Target, the N-terminal domain-containing delta/epsilon subunit of a bacterial ATP synthase F1 complex: MKKFKFELVGIEKNYLEEEIEALICETDLGEISILANHHPLITVVKKGEIKIKKNGEIQKILLPFDSILEVKENKARILTMFPI

Starting nanobody: DVQLVESGGGLVQPGGSLRLSCAASGRTVSDAIMGWFRQAPGKEREFVVAIIWDGDTIDAVSLEGRFTISRDNAKNTVYLQINSLRPEDTAVYYCASAKFLIITENGPRPLDTYWGQGTLVTVSS

Here is the predicted structure of the unmutated complex.
Amino acid sequence: MKKFKFELVGIEKNYLEEEIEALICETDLGEISILANHHPLITVVKKGEIKIKKNGEIQKILLPFDSILEVKENKARILTMFPI
Amino acid sequence: DVQLVESGGGLVQPGGSLRLSCAASGRTVSDAIMGWFRQAPGKEREFVVAIIWDGDTIDAVSLEGRFTISRDNAKNTVYLQINSLRPEDTAVYYCASAKFLIITENGPRPLDTYWGQGTLVTVSS
Repeated sequence: MKKFKFELVGIEKNYLEEEIEALICETDLGEISILANHHPLITVVKKGEIKIKKNGEIQKILLPFDSILEVKENKARILTMFPI
Repeated sequence: DVQLVESGGGLVQPGGSLRLSCAASGRTVSDAIMGWFRQAPGKEREFVVAIIWDGDTIDAVSLEGRFTISRDNAKNTVYLQINSLRPEDTAVYYCASAKFLIITENGPRPLDTYWGQGTLVTVSS
């Protein structure tokens, strides 16, 4: 199964770095799914529940703030602005 | 900075009830994931319950609903109500504020967590 790097990052640090198979999240235009080798993309991700598929397991990440998803070069990065 | 101060622990009889408090500063409890964990002697810290920004709660299934989280946004405080206390509930109870929570098959896992100093609950005859 093809994998890509997923990062959850903030202003001051990297909170999570994982090799995953899928990222599912909500955008202003609806739900999207990111798989390995997805075309480049930048979009807003709505706060709430996002899902990652890691080693066959669906895990849910509770995202407290609207964030920015950047996909490029077989990597998906969620940039979140958690207030200090 | 974020500070969490627990209070309300003590010695209680089996079958009794206890309410723990966690006063937060440096973070608004309604904007965060707030929760309670506990650590019994010789065991790893375990998840008890959490409350998220919209007021929904996440409970540890194994605790049979005896543990209820609530919050008072005006006082920036969260509470843990513990009912039907049993000797196995003896532990240090920790208030936690996590930036993120991951729900896995093995239970909730917090990320980037601030912890209080803990309050001891002892349940004995």

The site runs along target strands carrying L8, Y15, L16 and E57 to L62, flanked by loops bearing K13, P64 and F82. The nanobody's CDR3 lies across it, pairing backbones with target K60 and L62, while CDR1 and CDR2 touch the edge. Numbering is sequential along each chain, not by an antibody scheme.

All structures and binding outcomes here are computed estimates, and none has been measured. Each trial mutates the best nanobody so far, called the reference.

Trial 1 is K99R+I103Y. Binder K99 hydrogen-bonds to target Y15 and touches F82, while I103 pairs backbones with target K60. What do larger side chains do here?

Prediction: The pair is very harmful, and no reliable complex emerges. Crowding is possible, but either mutation could be responsible.

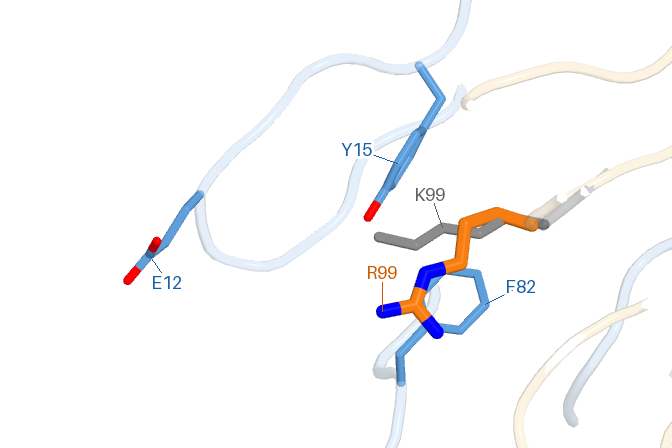
K99R beside target E12, Y15 and F82, with the old side chain gray, the new one orange and the target's residues blue. Dashes in these pictures mark polar contacts in a single prediction; the description keeps to bonds found in a majority of the models.

In trial 2, binder I102 rests on target L16, Q59 and I61, and D112 forms a salt bridge with target K13 and touches Y15. How does I102F+D112N fare?

Prediction: It underperforms badly in silico, with no dependable pose. The ring may not fit, and neutral asparagine cannot form the salt bridge.

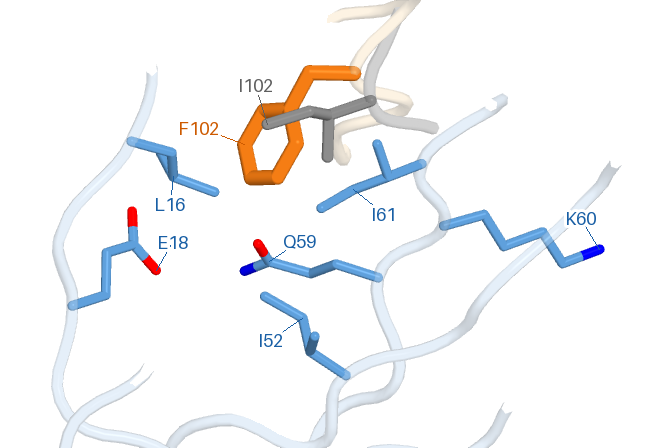
I102F with target L16, Q59 and I61.

Trial 3 changes I102 again, along with binder I52, which only grazes target L62. What follows from I52F+I102Y?

Prediction: Again the effect is very harmful and the pose uncertain. Both designs with a ring at 102 suffer, hinting at limited room, though neither tests it alone.

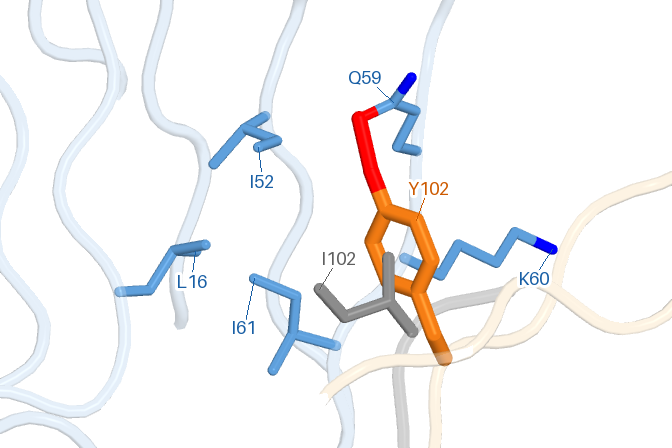
I102Y among target L16, Q59 and I61.

Trial 4 alters binder A32 in CDR1 and N106 in CDR3, neither in steady contact with the target. Does A32Y+N106R matter?

Prediction: It outperforms the start in silico and becomes the reference. Y32 reaches target F82, while R106 finds no lasting partner. Aromatic packing is the likelier explanation, although the mutations are not separated.

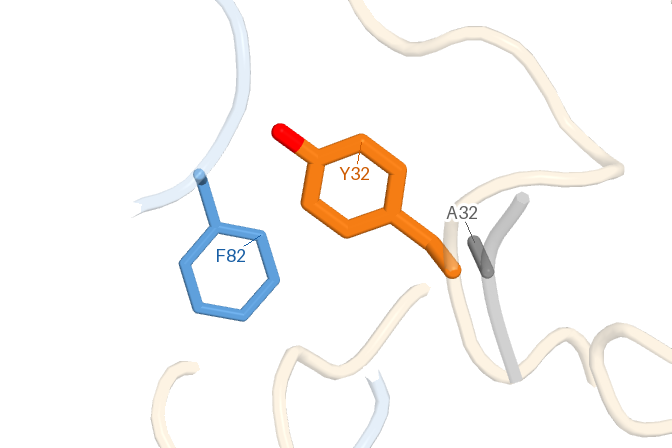
A32Y next to target F82.

Trial 5 is W53P+A98P+E105A. Binder W53 covers target L62, L63 and P64, and A98 has no steady contact. E105 hydrogen-bonds through its backbone to target E57, despite their like charges. What is the net effect?

Prediction: The set is harmful. P53 keeps only target P64, A105 lets go of E57, and P98 stays out of contact. Binder CDR1 gains contacts with target P83, but CDR3 loses some with I61, Q59 and E18, which may outweigh that gain.

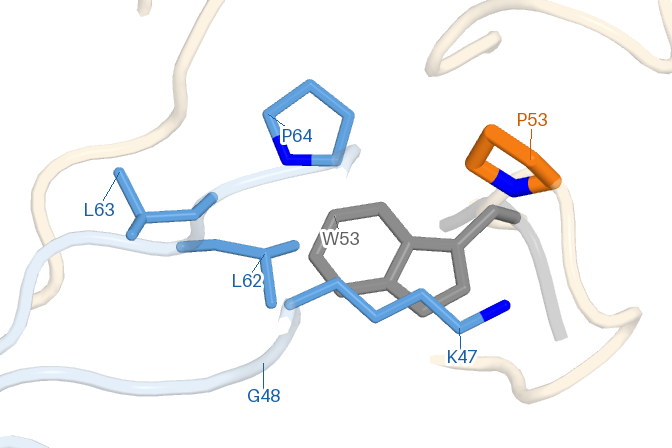
W53P near target L62, L63 and P64.

Trial 6 revisits binder K99, on target Y15 and F82, and I103, on target K60. It also changes R109, salt-bridged to target E18. Where does K99D+I103E+R109T lead?

Prediction: It falls far below the reference in silico, without a trustworthy pose. So large a shift toward negative charge cannot be pinned on one position.

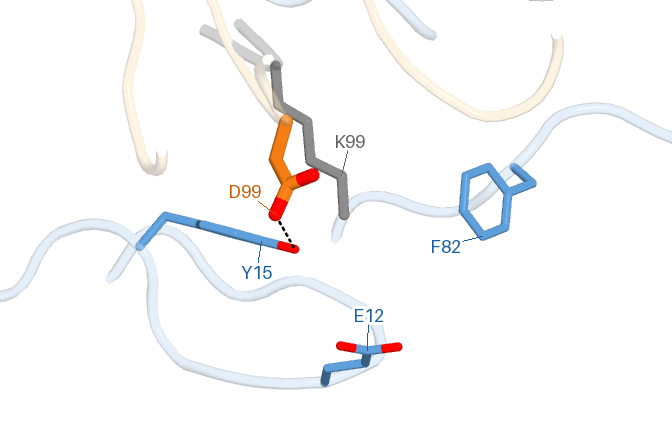
K99D with target E12, Y15 and F82.

Trial 7 changes K99 together with binder D31, which brushes target F65, F82 and P83. What about D31S+K99D?

Prediction: This pair underperforms in silico. D99 preserves the contacts with target Y15 and F82, and S31 skims P64 and F65. Binder R109 loses its bridge to target E18, a possible cost.

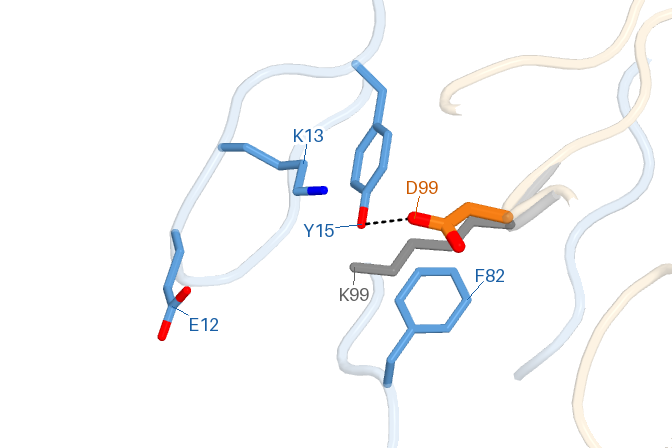
K99D amid target E12, K13, Y15 and F82.

In trial 8, binder I103 lies against target K60, and P108 has no steady partner. How does I103E+P108I compare?

Prediction: It is harmful. E103 keeps the backbone bond and packing but forms no salt bridge with target K60, and I108 stays uninvolved. Binder R109 again loses target E18. Glutamate may also suit a strand less well than branched isoleucine does.

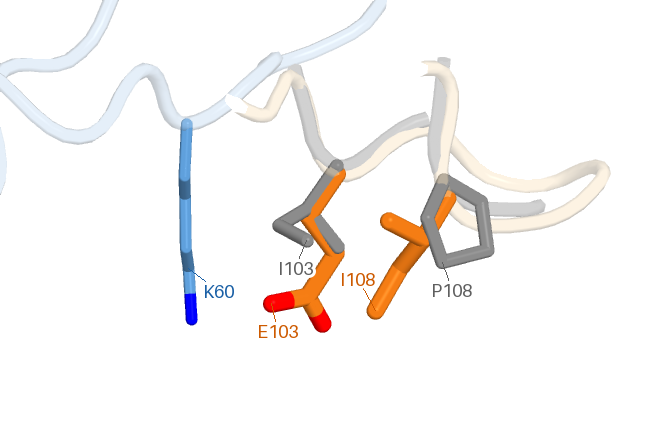
I103E and P108I, shown with target K60.

Trial 9 is I58R+F100L. Binder I58 grazes target L62, while F100 nestles among target L8, Y15, L63, P64, T80 and F82. What happens?

Prediction: The design underperforms severely in silico. R58 gains a salt bridge with target E49, but L100 loses L63, P64 and T80, and binder Y32 leaves target F82. Leucine probably underfills this largely hydrophobic pocket.

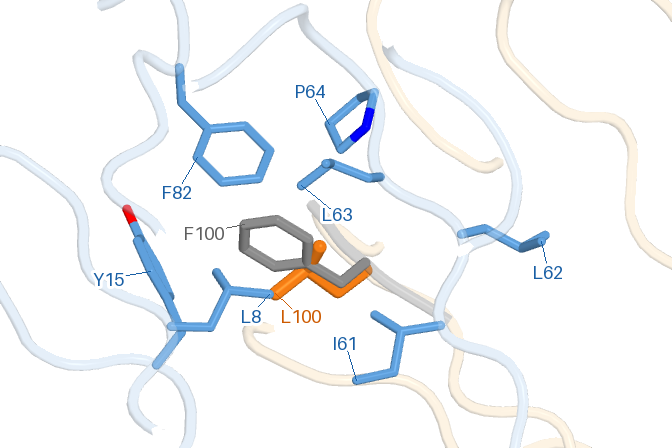
F100L among target L8, Y15, L63, P64 and F82.

Trial 10 concerns binder D31, lightly touching target F65, F82 and P83, and Y32, resting on F82. What does D31G+Y32F change?

Prediction: It is harmless but no improvement, so the reference stays. G31 has no steady contact and F32 still meets target F82, suggesting that the tyrosine hydroxyl is dispensable.

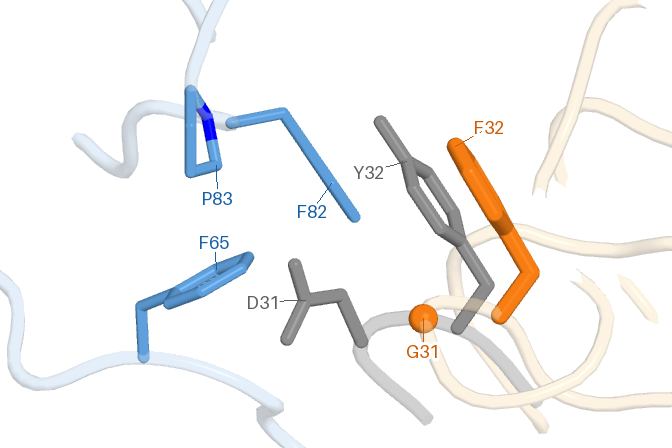
Y32F and D31G near target F65, F82 and P83.

Trial 11 recombines earlier mutations as D31S+W53P+K99D. Binder D31 sits near target P83, W53 on L62 to P64, and K99 on Y15 and F82. How do they behave together?

Prediction: The combination is helpful and becomes the reference. S31 meets target P83, P53 lies on P64 and F65, and D99 holds Y15 and F82. Binder I33 now reaches target P64 and D54 forms a salt bridge with K47, though CDR3 gives up contacts with L16, Q59 and E57.

Only W53P separates this from trial 7, so proline makes the difference in this background, perhaps by letting CDR2 settle closer. Its different company in trial 5 shows how much context can matter.

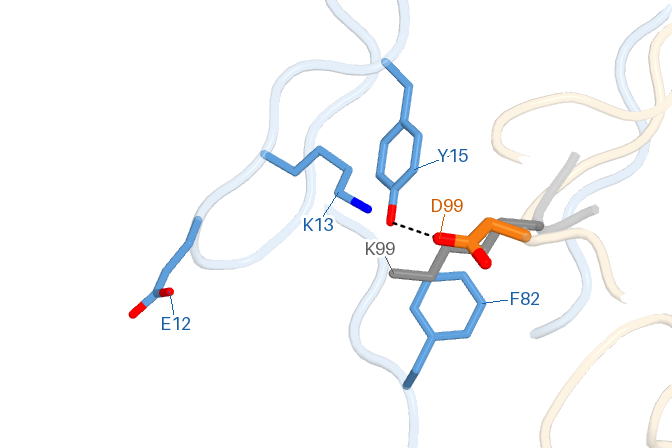
K99D alongside target E12, K13, Y15 and F82.

Trial 12 changes binder P53, on target P64 and F65, F100, in its pocket, and R109, now just brushing target Q59. What comes of P53Y+F100V+R109N?

Prediction: It is very harmful, leaving no credible pose. Valine probably fills the pocket poorly, and tyrosine restores bulk at 53.

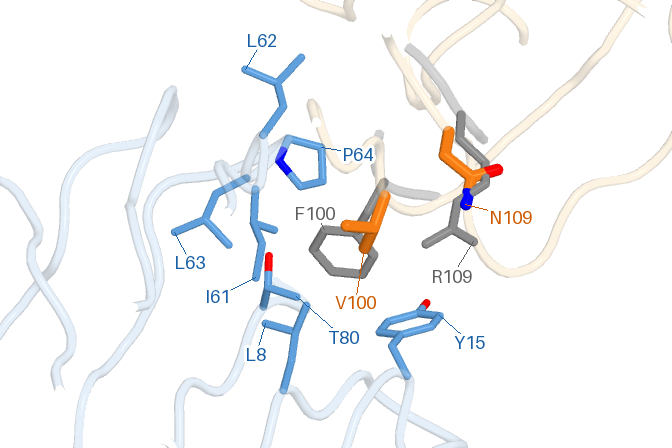
F100V and R109N, with target L8, Y15, L63 and T80.

In trial 13, neither binder T104 nor P108 holds a steady target contact. What does T104D+P108I do?

Prediction: It outperforms the reference in silico and replaces it. D104 touches and hydrogen-bonds to target Q59, while I108 makes no contact and binder I103 stops packing against target K60. A carboxylate suits glutamine's amide, a plausible but unisolated source of the gain.

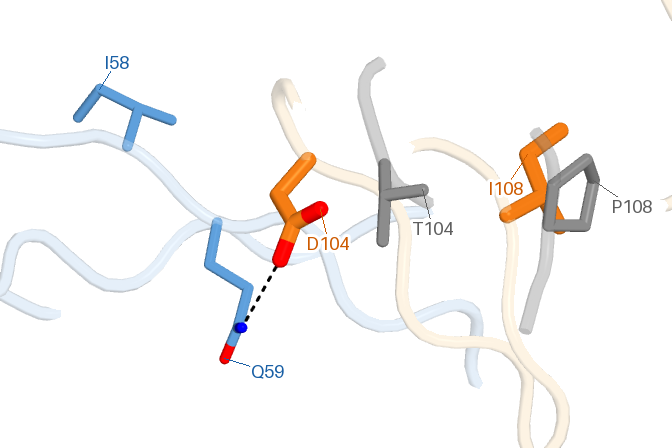
T104D and P108I, with target I58 and Q59.

Trial 14 is P53K+I102A. Binder P53 touches target P64 and F65, and I102 touches Q59 and I61. How does the interface respond?

Prediction: The pair underperforms drastically in silico, and the pose becomes unreliable. Alanine may leave a gap, while lysine brings charge to a nonpolar patch.

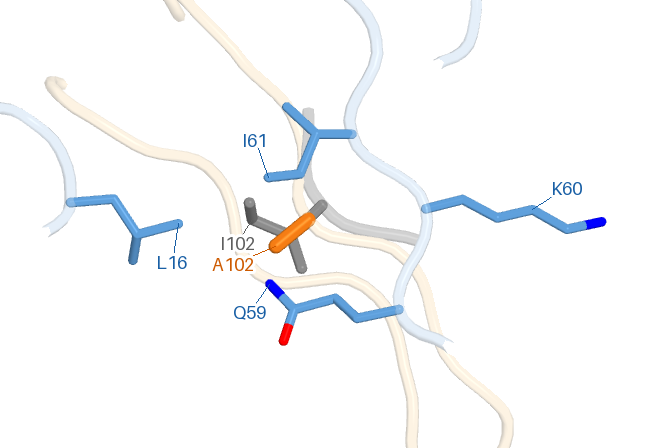
I102A beside target L16, Q59 and I61.

In trial 15, binder Y32 leans on target F82. D99 contacts target Y15 and F82, hydrogen-bonding to the former, and now bridges to K13. What about Y32K+D99L?

Prediction: This is harmful. K32 trades target F82 for a hydrogen bond to the P83 backbone. L99 keeps the packing but loses both polar bonds, which likely contributes.

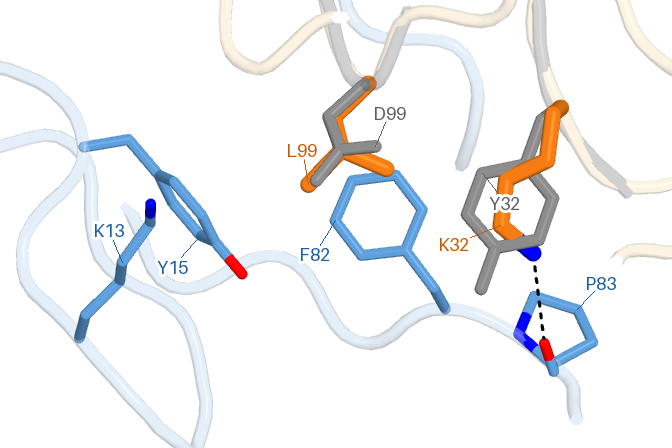
D99L and Y32K with target K13, Y15, F82 and P83.

Trial 16 takes binder S31, on target P83, and I52, on target L62. What is the effect of S31D+I52F?

Prediction: It is harmless, and the reference is unchanged. Both new residues keep the same partners. This tolerance of F52 points toward I102Y as the trouble in trial 3, though the background differs.

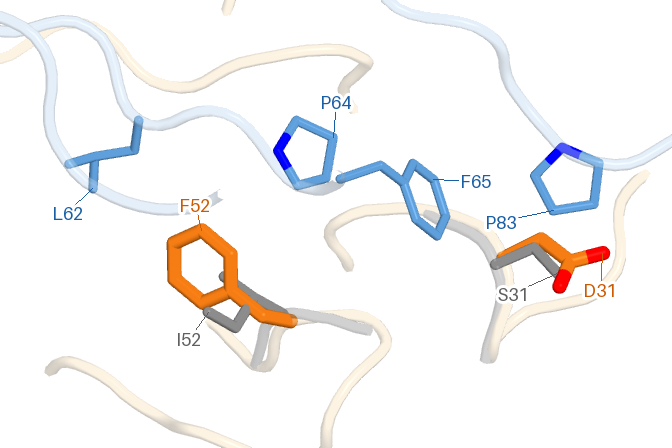
S31D and I52F near target L62, P64 and P83.

Trial 17 swaps hydrophobic residues at binder I52, on target L62, F100, in the pocket, and I103, paired with target K60. How does I52M+F100L+I103L fare?

Prediction: It is very harmful. M52 shifts to target P64 and L103 retains its backbone bond, but L100 loses I61, P64, T80 and F82. As in trial 9, an underfilled pocket is the likely cause.

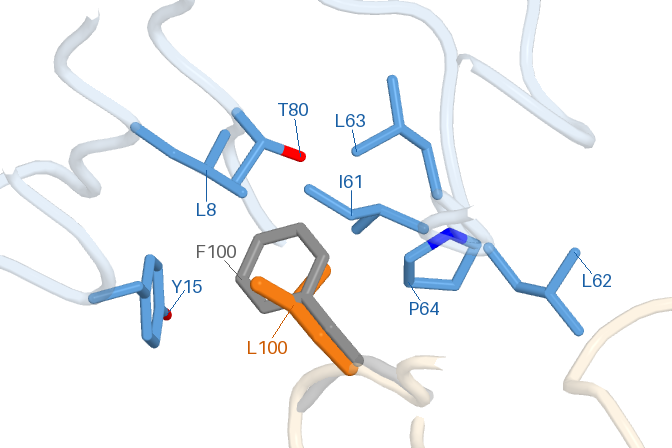
F100L with target L8, Y15, I61, P64 and T80.

Trial 18 is D99W+E105N+D112Y. Binder D99 and D112 both bridge to target K13 and touch Y15, while E105 sits near the like-charged target E57. What results?

Prediction: The design underperforms heavily in silico. W99 keeps only target F82, and N105 grazes E57. Y112 hydrogen-bonds to the backbone of target N14 and Y15, but that apparently cannot make up for losing the salt bridges to K13.

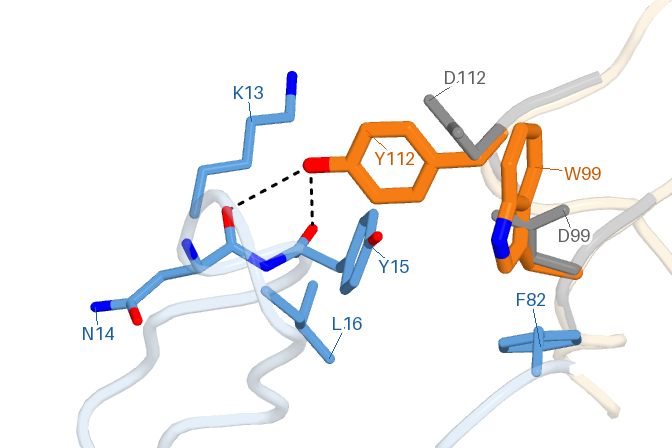
D99W and D112Y around target K13, N14, Y15 and F82.

The best design comes from trial 13 and carries D31S+A32Y+W53P+K99D+T104D+N106R+P108I. It far outperforms the start in silico, with a confidently predicted interface.

Final nanobody: DVQLVESGGGLVQPGGSLRLSCAASGRTVSSYIMGWFRQAPGKEREFVVAIIPDGDTIDAVSLEGRFTISRDNAKNTVYLQINSLRPEDTAVYYCASADFLIIDERGIRPLDTYWGQGTLVTVSS

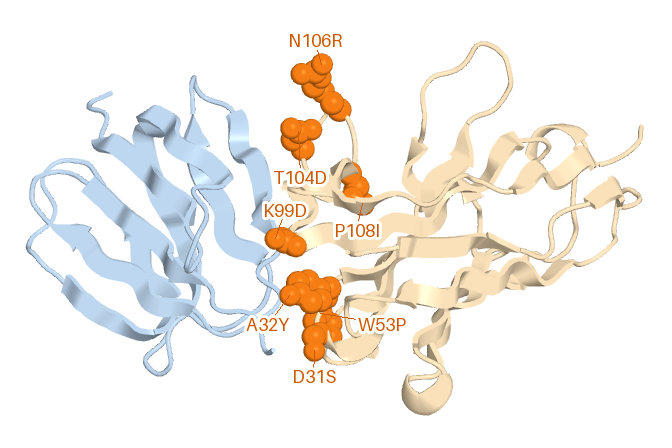
The whole final complex, target pale blue and binder pale orange, with side chains that differ from the start as orange spheres.

What does this target want? The predictions favor a CDR3 whose residues 101 and 103 pair backbones with target L62 and K60. Beside them, F100 fills the pocket around target L8, Y15 and L63, and a medium-sized, branched I102 lies on I61. They also favor aspartates at binder 99 and 112 facing target K13, and one at 104 facing Q59.

At the rim, the modelled preference is for an aromatic residue at binder 32 against target F82, and a compact proline at 53 on P64 and F65, with D54 reaching K47. Binder positions 31 and 52 appear more forgiving.

The predictions argue against shrinking F100, enlarging or trimming I102, replacing I103, and exchanging the acids near target K13 for hydrophobic residues. Because the mutations come in groups, these preferences remain inferences, strongest where a pattern recurs.